Client: A lone tyrosine stands out in this site on 4-carboxymuconolactone decarboxylase, where helices lie beside a strand.

The target sequence is MHDGVKTTVRTGRTGQTTQADVEETRYQRGLRVLSQVDGTAGEQVVAKLAEFAPDFARLLVEFPFGDVYARPQLGLREREIATIAALTAMGTARPQLEVHIAAGLHVGLTREEIMEVIMQMGVYAGFPAALNGIAAAREVFGRHDAAQGEGGA

The starting minibinder is DDYVEVESEDGEVAATLDGDTVTFAYMDKDGHIYFLRVRADVVKAVIKPDKDGIRVNLKIRNADADDDDDEDNYRYETVELKKADPVVDVDLQ

Folding the sequences together gives this model.
């Protein structure tokens, strides 16, 4: 109508959202995939970024998750392996590496699998990058352990 | 009954279902983003701006419902989210 924009979305219960539905935008697809990969930790990152850079927060949802991670040729588990490897090797994105180690656990990677990915970067990015990645994993595993011991309720 | 319907004003909304959980995401016209995760059989949500955030009105099917057309089989809940605390996770079963 003339007085503001009303948006209505329908999403299926018994399966994934209808893929051919013209109503799923890049943003909606990105939010769906973000929830599947990262749960609450990723949602907090996006919400906090939106406080200062809302256009970029929208792009963060749309492009990494909506356009790239949503592609079916590689599963979410394998995408997190690749992402943890890349962030470990770069060595400059410790907060994002921690988010993606947590996301790895969320999509079903074991701690042992995550450690293997990081240690392998010692071969390709050198020991300092791998050691920094190990420190990030210890931090995330420690937070996970504290939540498990406390989250009994 | 295989879906949840979500309405909002002046913003963009998405919803994702996973088992007994639905996650709503809403971006207001100023670009602020909110996430609400609800454990319940939600059939409809209406998201409206509020003074310091948003208000989400939920229509929830009762666990013992046997007739979708009977209003006694539904209950209504309201969840508020604030800009200062924009990620909320609630169990309303």
């Amino acid at each position: 109508m003339h007085d503001g924009v009303k948006t209505t979305v329908r999403t299926g219960r018994t399966g994934q959202t209808t893929q051919a539905d013209v109503e799923e935008t890049r943003y909606q697809r990105g939010l769906r995939v973000l929830s599947q990969v990262d749960g609450t930790a990723g949602e907090q990152v996006v919400a906090k970024l939106a406080e200062f850079a809302p256009d970029f927060a929208r792009l963060l949802v749309e492009f990494p998750f909506g356009d790239v991670y949503a592609r079916p040729q590689l599963g979410l588990r394998e995408r997190e392996i690749a992402t943890i490897a890349a962030l470990t090797a770069m060595g400059t994105a410790r907060p994002q590496l921690e988010v993606h180690i947590a996301a790895g656990l969320h999509v079903g990677l074991t701690r042992e699998e995550i450690m293997e990915v990081i240690m392998q970067m010692g071969v390709y990015a050198g020991f300092p990058a791998a050691l920094n990645g190990i420190a990030a994993a210890r931090e995330v595993f420690g937070r996970h352990d504290a939540a498990q011991g406390e989250g009994g309720a | 009954d295989d879906y949840v319907e979500v309405e909002s004003e002046d913003g963009e909304v998405a919803a994702t279902l996973d088992g007994d959980t639905v996650t709503f995401a809403y971006m207001d016209k100023d670009g602020h983003i909110y996430f609400l995760r609800v454990r319940a059989d939600v059939v409809k949500a209406v998201i409206k701006p509020d003074k310091d955030g948003i208000r989400v009105n939920l229509k929830i099917r009762n666990a013992d419902a046997d007739d979708d057309d009977d209003e006694d089989n539904y209950r209504y809940e309201t969840v508020e989210l604030k800009k200062a605390d924009p990620v909320v996770d609630v169990d309303l079963q």

Consultant: Every structure and binding effect here is computed rather than measured. Each variant is compared with the parent sequence, the best design so far.

Client: How do P49K and D50E change affinity for the target?

Consultant: They probably leave it unchanged. Neither binder position, in strand 5 and a loop, touches the target steadily before or after. Binder D10 loses its backbone pairing with target V5, apparently at little cost. Neither swap is kept.

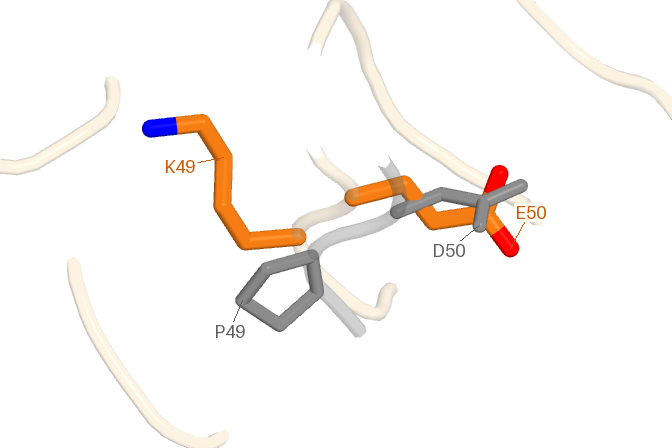
P49K and D50E, with old side chains gray and new ones orange; target residues, otherwise blue, are too distant to draw. Each close-up shows one of several predicted models, with close polar atoms joined by dashes; the discussion ignores those that don't recur across predictions.

Client: If built, would a variant with L17T and V87H beat the parent sequence?

Consultant: Probably not; it would fall short. Binder L17 in strand 2 rests against target T11, G12 and R13, and binder V87 in strand 8 against target E43 and Q44. Polar replacements may weaken that packing, but the variant cannot be placed reliably.

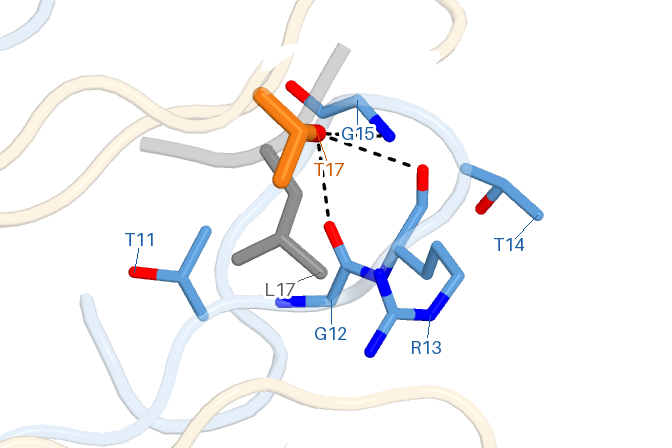
L17T beside target T11, G12, R13, T14 and G15.

Client: Is a variant with S8Q and G11I likely to gain or lose affinity?

Consultant: Likely to lose it. Binder S8 in strand 1 and G11 in the following loop both hydrogen-bond through their backbones to target T7. Larger side chains might strain this turn, though the variant's placement is too uncertain to tell.

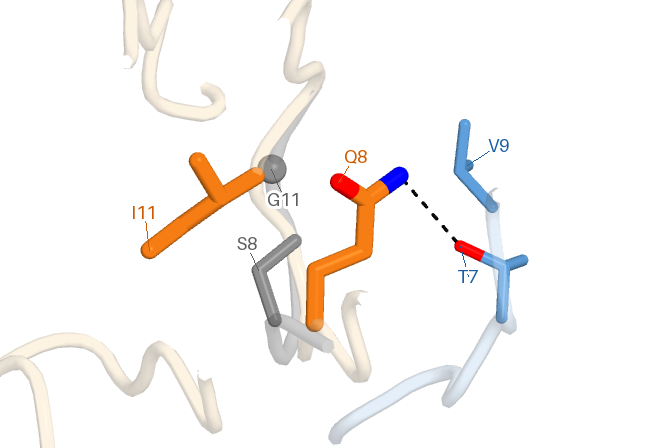
S8Q and G11I with target T7 and V9.

Client: What happens to binding with S8A and T23V?

Consultant: It likely goes up, and both swaps enter the parent sequence. Binder A8 retains the backbone pairing with target T7. In strand 3, binder T23 only grazes target S35 and E43, whereas valine, with a methyl replacing the hydroxyl, settles against S35. Hydrogen bonds also appear from binder T16, D18 and R37 to target Q36, H106 and the S35 backbone, respectively. The sheet may sit more snugly, through either swap or both.

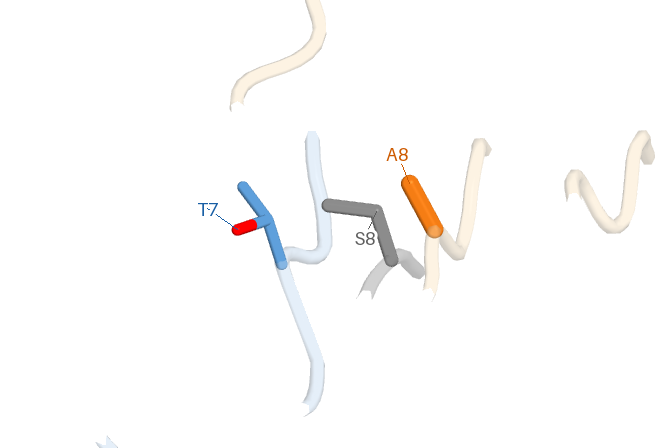
S8A next to target T7.

Client: What are D2Q and R37T likely to do to binding?

Consultant: Likely diminish it. Binder loop residue D2 pairs its backbone with target R13, while glutamine finds no lasting contact. In strand 4, binder R37 reaches target S35 and G39 and forms a salt bridge with E43, which the short, neutral threonine merely brushes. Either loss could matter.

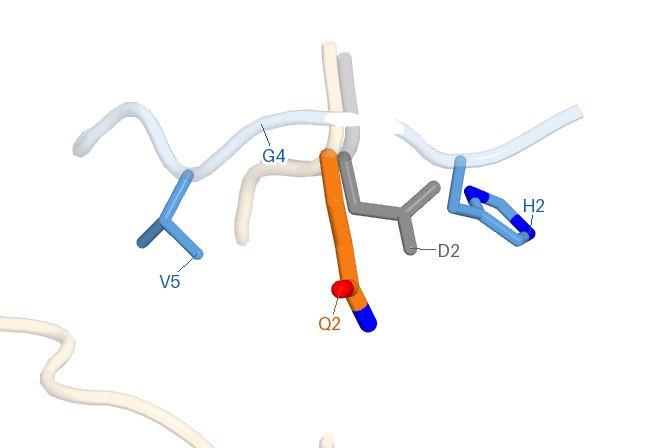
D2Q with target H2, G4 and V5, the old binder overlaid on the new pose.

Client: How do D1S and D30K change affinity?

Consultant: They probably leave it where it is, so the parent sequence stands. Both lie in binder loops: position 1 has no stable contact and position 30 skims target P54, before and after. Charge seems unimportant at these margins.

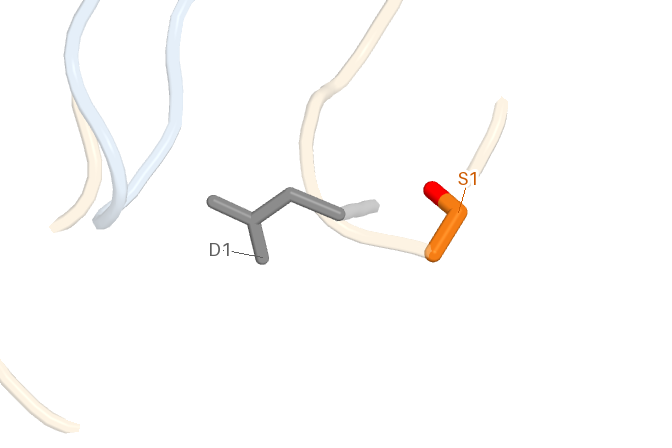
D1S, the old binder overlaid on the new pose, with no target residue near enough to draw.

Client: Would a variant with E7I and G11N outbind the parent sequence?

Consultant: Probably not; they'd be even, and neither swap stays. In strand 1, binder E7 grazes target T7 and T8, while isoleucine leans on target K6. Binder N11 lightly touches target V5 as well as T7. Glycine thus appears dispensable at position 11.

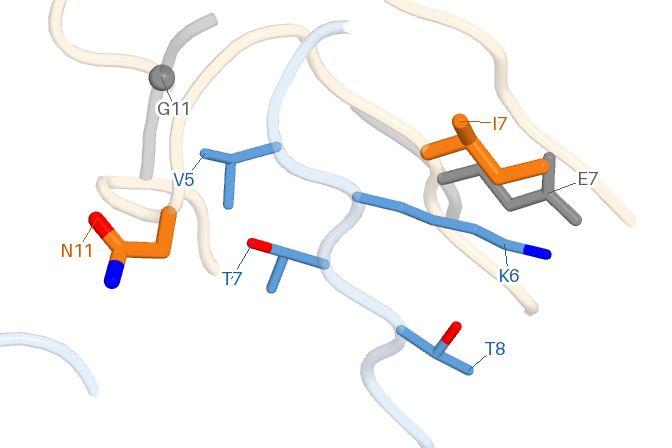
E7I and G11N alongside target V5, K6, T7 and T8.

Client: Should T16D with V87Q gain or lose affinity?

Consultant: It is likely to lose a great deal. Binder T16 in strand 2 lies against target R32 and hydrogen-bonds to Q36; binder V87 meets target T40, E43 and Q44. Both swaps remove beta-branched residues, which suit strands, but without a dependable placement that explanation is tentative.

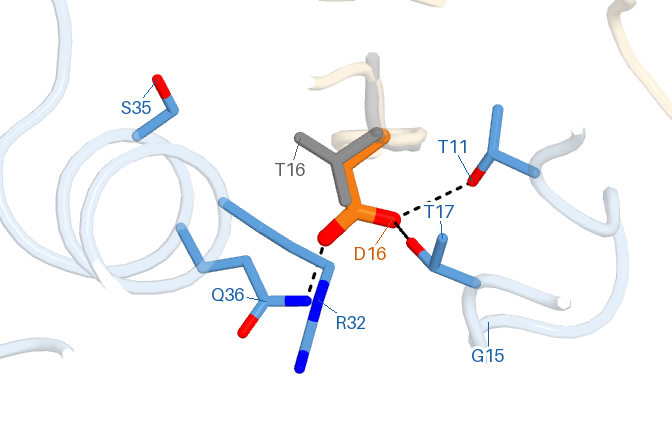
T16D among target T11, G15, T17, R32, S35 and Q36.

Client: What happens to binding with D2L and D18P?

Consultant: It likely goes down. Binder L2 preserves aspartate's contacts with target R13, but proline in strand 2 loses binder D18's hydrogen bond to target H106. Bonds to target Q36 and S35 also vanish. Proline, lacking a backbone NH, may distort the strand, although its effect isn't isolated.

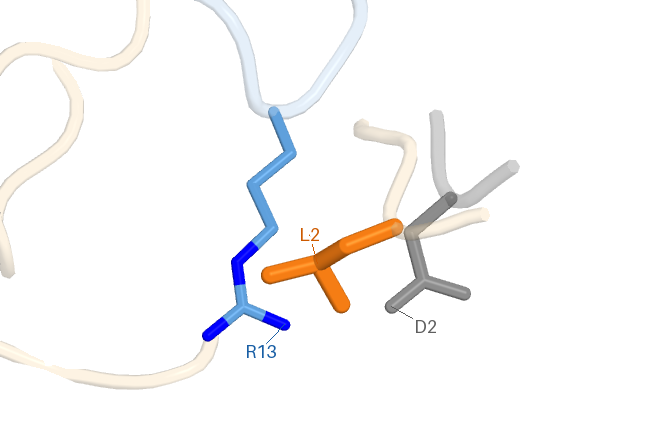
D2L beside target R13.

Client: What are E9Y and D10N likely to do?

Consultant: Likely enhance binding, and both are carried forward. At the end of strand 1, binder E9 hardly reaches target V5, whereas tyrosine lies against target D3 and K6. In the loop, binder N10 keeps the backbone pairing with target V5 and adds packing on G4. The broad ring may help, as may shedding negative charge near target D3.

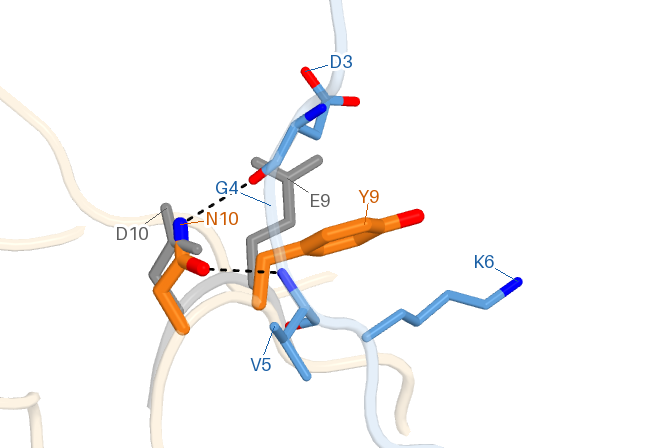
E9Y and D10N with target D3, G4, V5 and K6.

Client: How do N10Q and R37V change affinity?

Consultant: They probably lower it sharply. Glutamine may be too long for binder N10's fit against target G4 and V5, and valine cannot reproduce binder R37's salt bridge to target E43. No trustworthy arrangement emerges to check either idea.

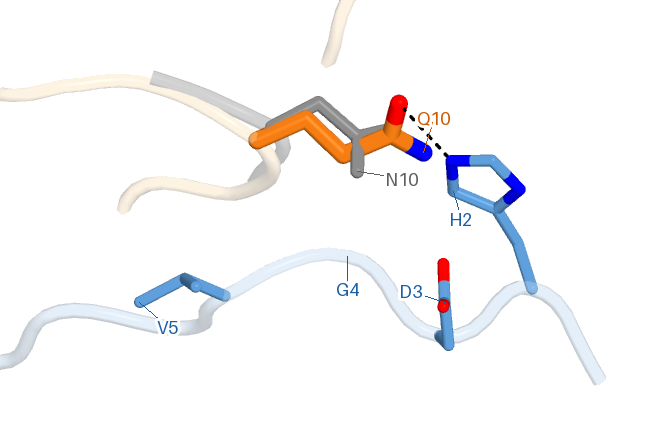
N10Q near target H2, D3, G4 and V5.

Client: Would a variant with V6F and E12W beat the parent sequence?

Consultant: Probably not; it would fall far short. In strand 1, binder F6 keeps the backbone pairing with target V9 but loses valine's packing there. In strand 2, binder W12 still touches target Y27 and R58 but forfeits glutamate's salt bridge to R58. Aromatic bulk seems a poor substitute for fit and charge here.

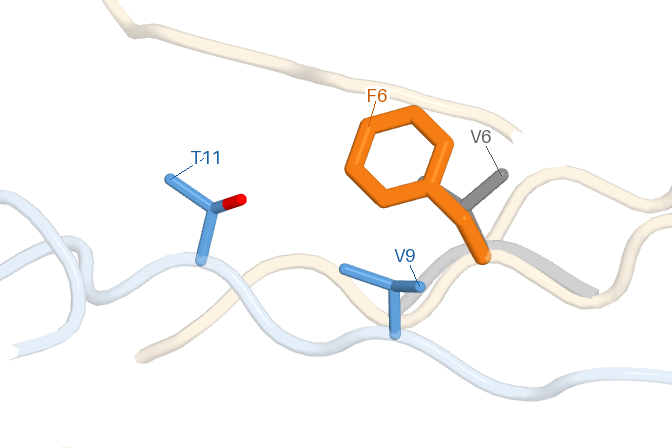
V6F with target V9 and T11.

Client: Is affinity likely to rise or fall with D18H and F35V?

Consultant: Likely to fall steeply. Binder F35 in strand 4 covers target L31, L34, E43 and V46, a largely hydrophobic patch that valine may be too small to fill. Binder D18's bond to target H106 is also at stake, and the variant's own contacts remain uncertain.

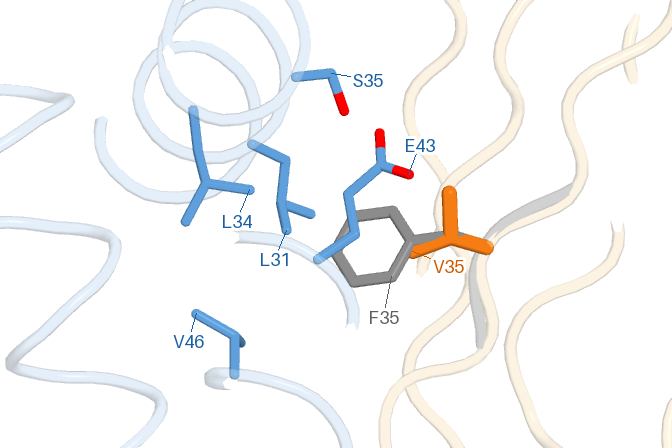
F35V overlaid on the earlier design's pose, with target L31, L34, S35, E43 and V46.

Client: What happens to binding with G31N and R37G?

Consultant: It likely drops a long way. In strand 4, binder N31 meets target P54 more closely than glycine does, but binder G37 gives up arginine's hold on target S35, G39 and E43. Binder F35 also slips off target V46. Every variant replacing R37 fares worse, suggesting it matters, though each carries another swap.

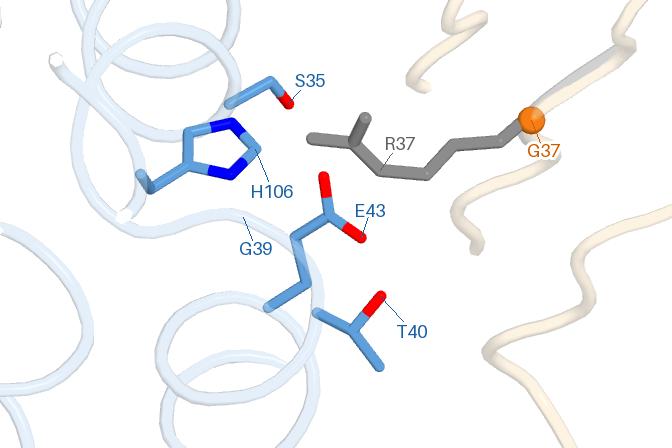
R37G with target S35, G39, T40, E43 and H106.

Client: What are A15I and M27E likely to do to binding?

Consultant: Likely enhance it, so both are kept. In strand 2, binder I15 spreads across target V9, R10 and T11, where alanine packs only against T11, though alanine's backbone hydrogen bonds go. In strand 3, binder E27 retains methionine's packing against target Y27, adding a hydrogen bond to it and a salt bridge to target R58. Fuller packing and complementary charge may together outweigh the hydrogen bonds also lost at target Q36.

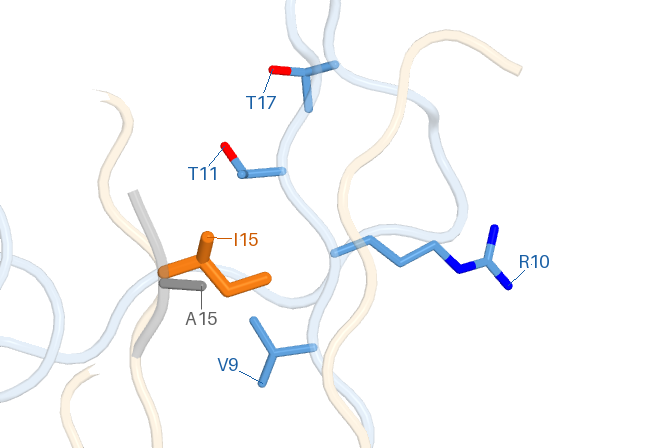
A15I against target V9, R10, T11 and T17.

Client: Which design is best overall?

Consultant: The one combining S8A, E9Y, D10N, A15I, T23V and M27E. It is predicted to bind far better than the start, with a confidently modelled interface.

Its sequence is DDYVEVEAYNGEVAITLDGDTVVFAYEDKDGHIYFLRVRADVVKAVIKPDKDGIRVNLKIRNADADDDDDEDNYRYETVELKKADPVVDVDLQ

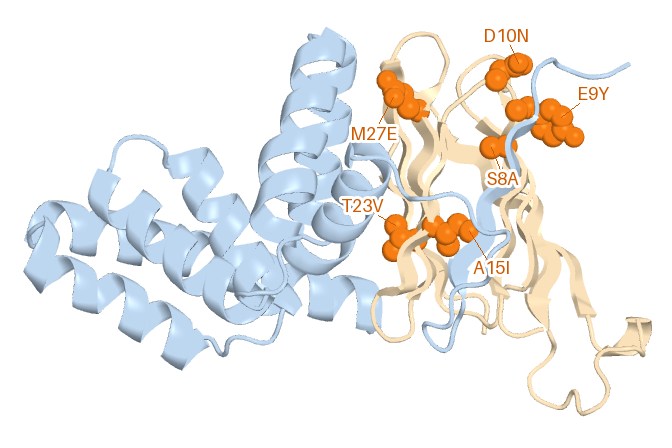
The final complex, target pale blue and binder pale orange, with side chains changed from the start as orange spheres.

Client: What does this target want from a binder?

Consultant: The predictions favor backbone pairing from binder positions 2, 4, 6, 8 and 10 to target R13, T11, V9, T7 and V5. Around it, they favor compact binder V6 and A8, aromatic Y9, neutral polar N10, and hydrophobic I15 and L17.

Against the helices, they favor binder F35 on the hydrophobic patch, beta-branched T16, V23 and V87, and D18 bonding to target H106. Charges are best matched, with binder E12 and E27 beside target Y27 and R58, and binder R37 opposite target E43.

They argue against shortening binder R37 or F35, proline at 18, and large aromatics at 6 and 12 together, though each warning rests on paired swaps.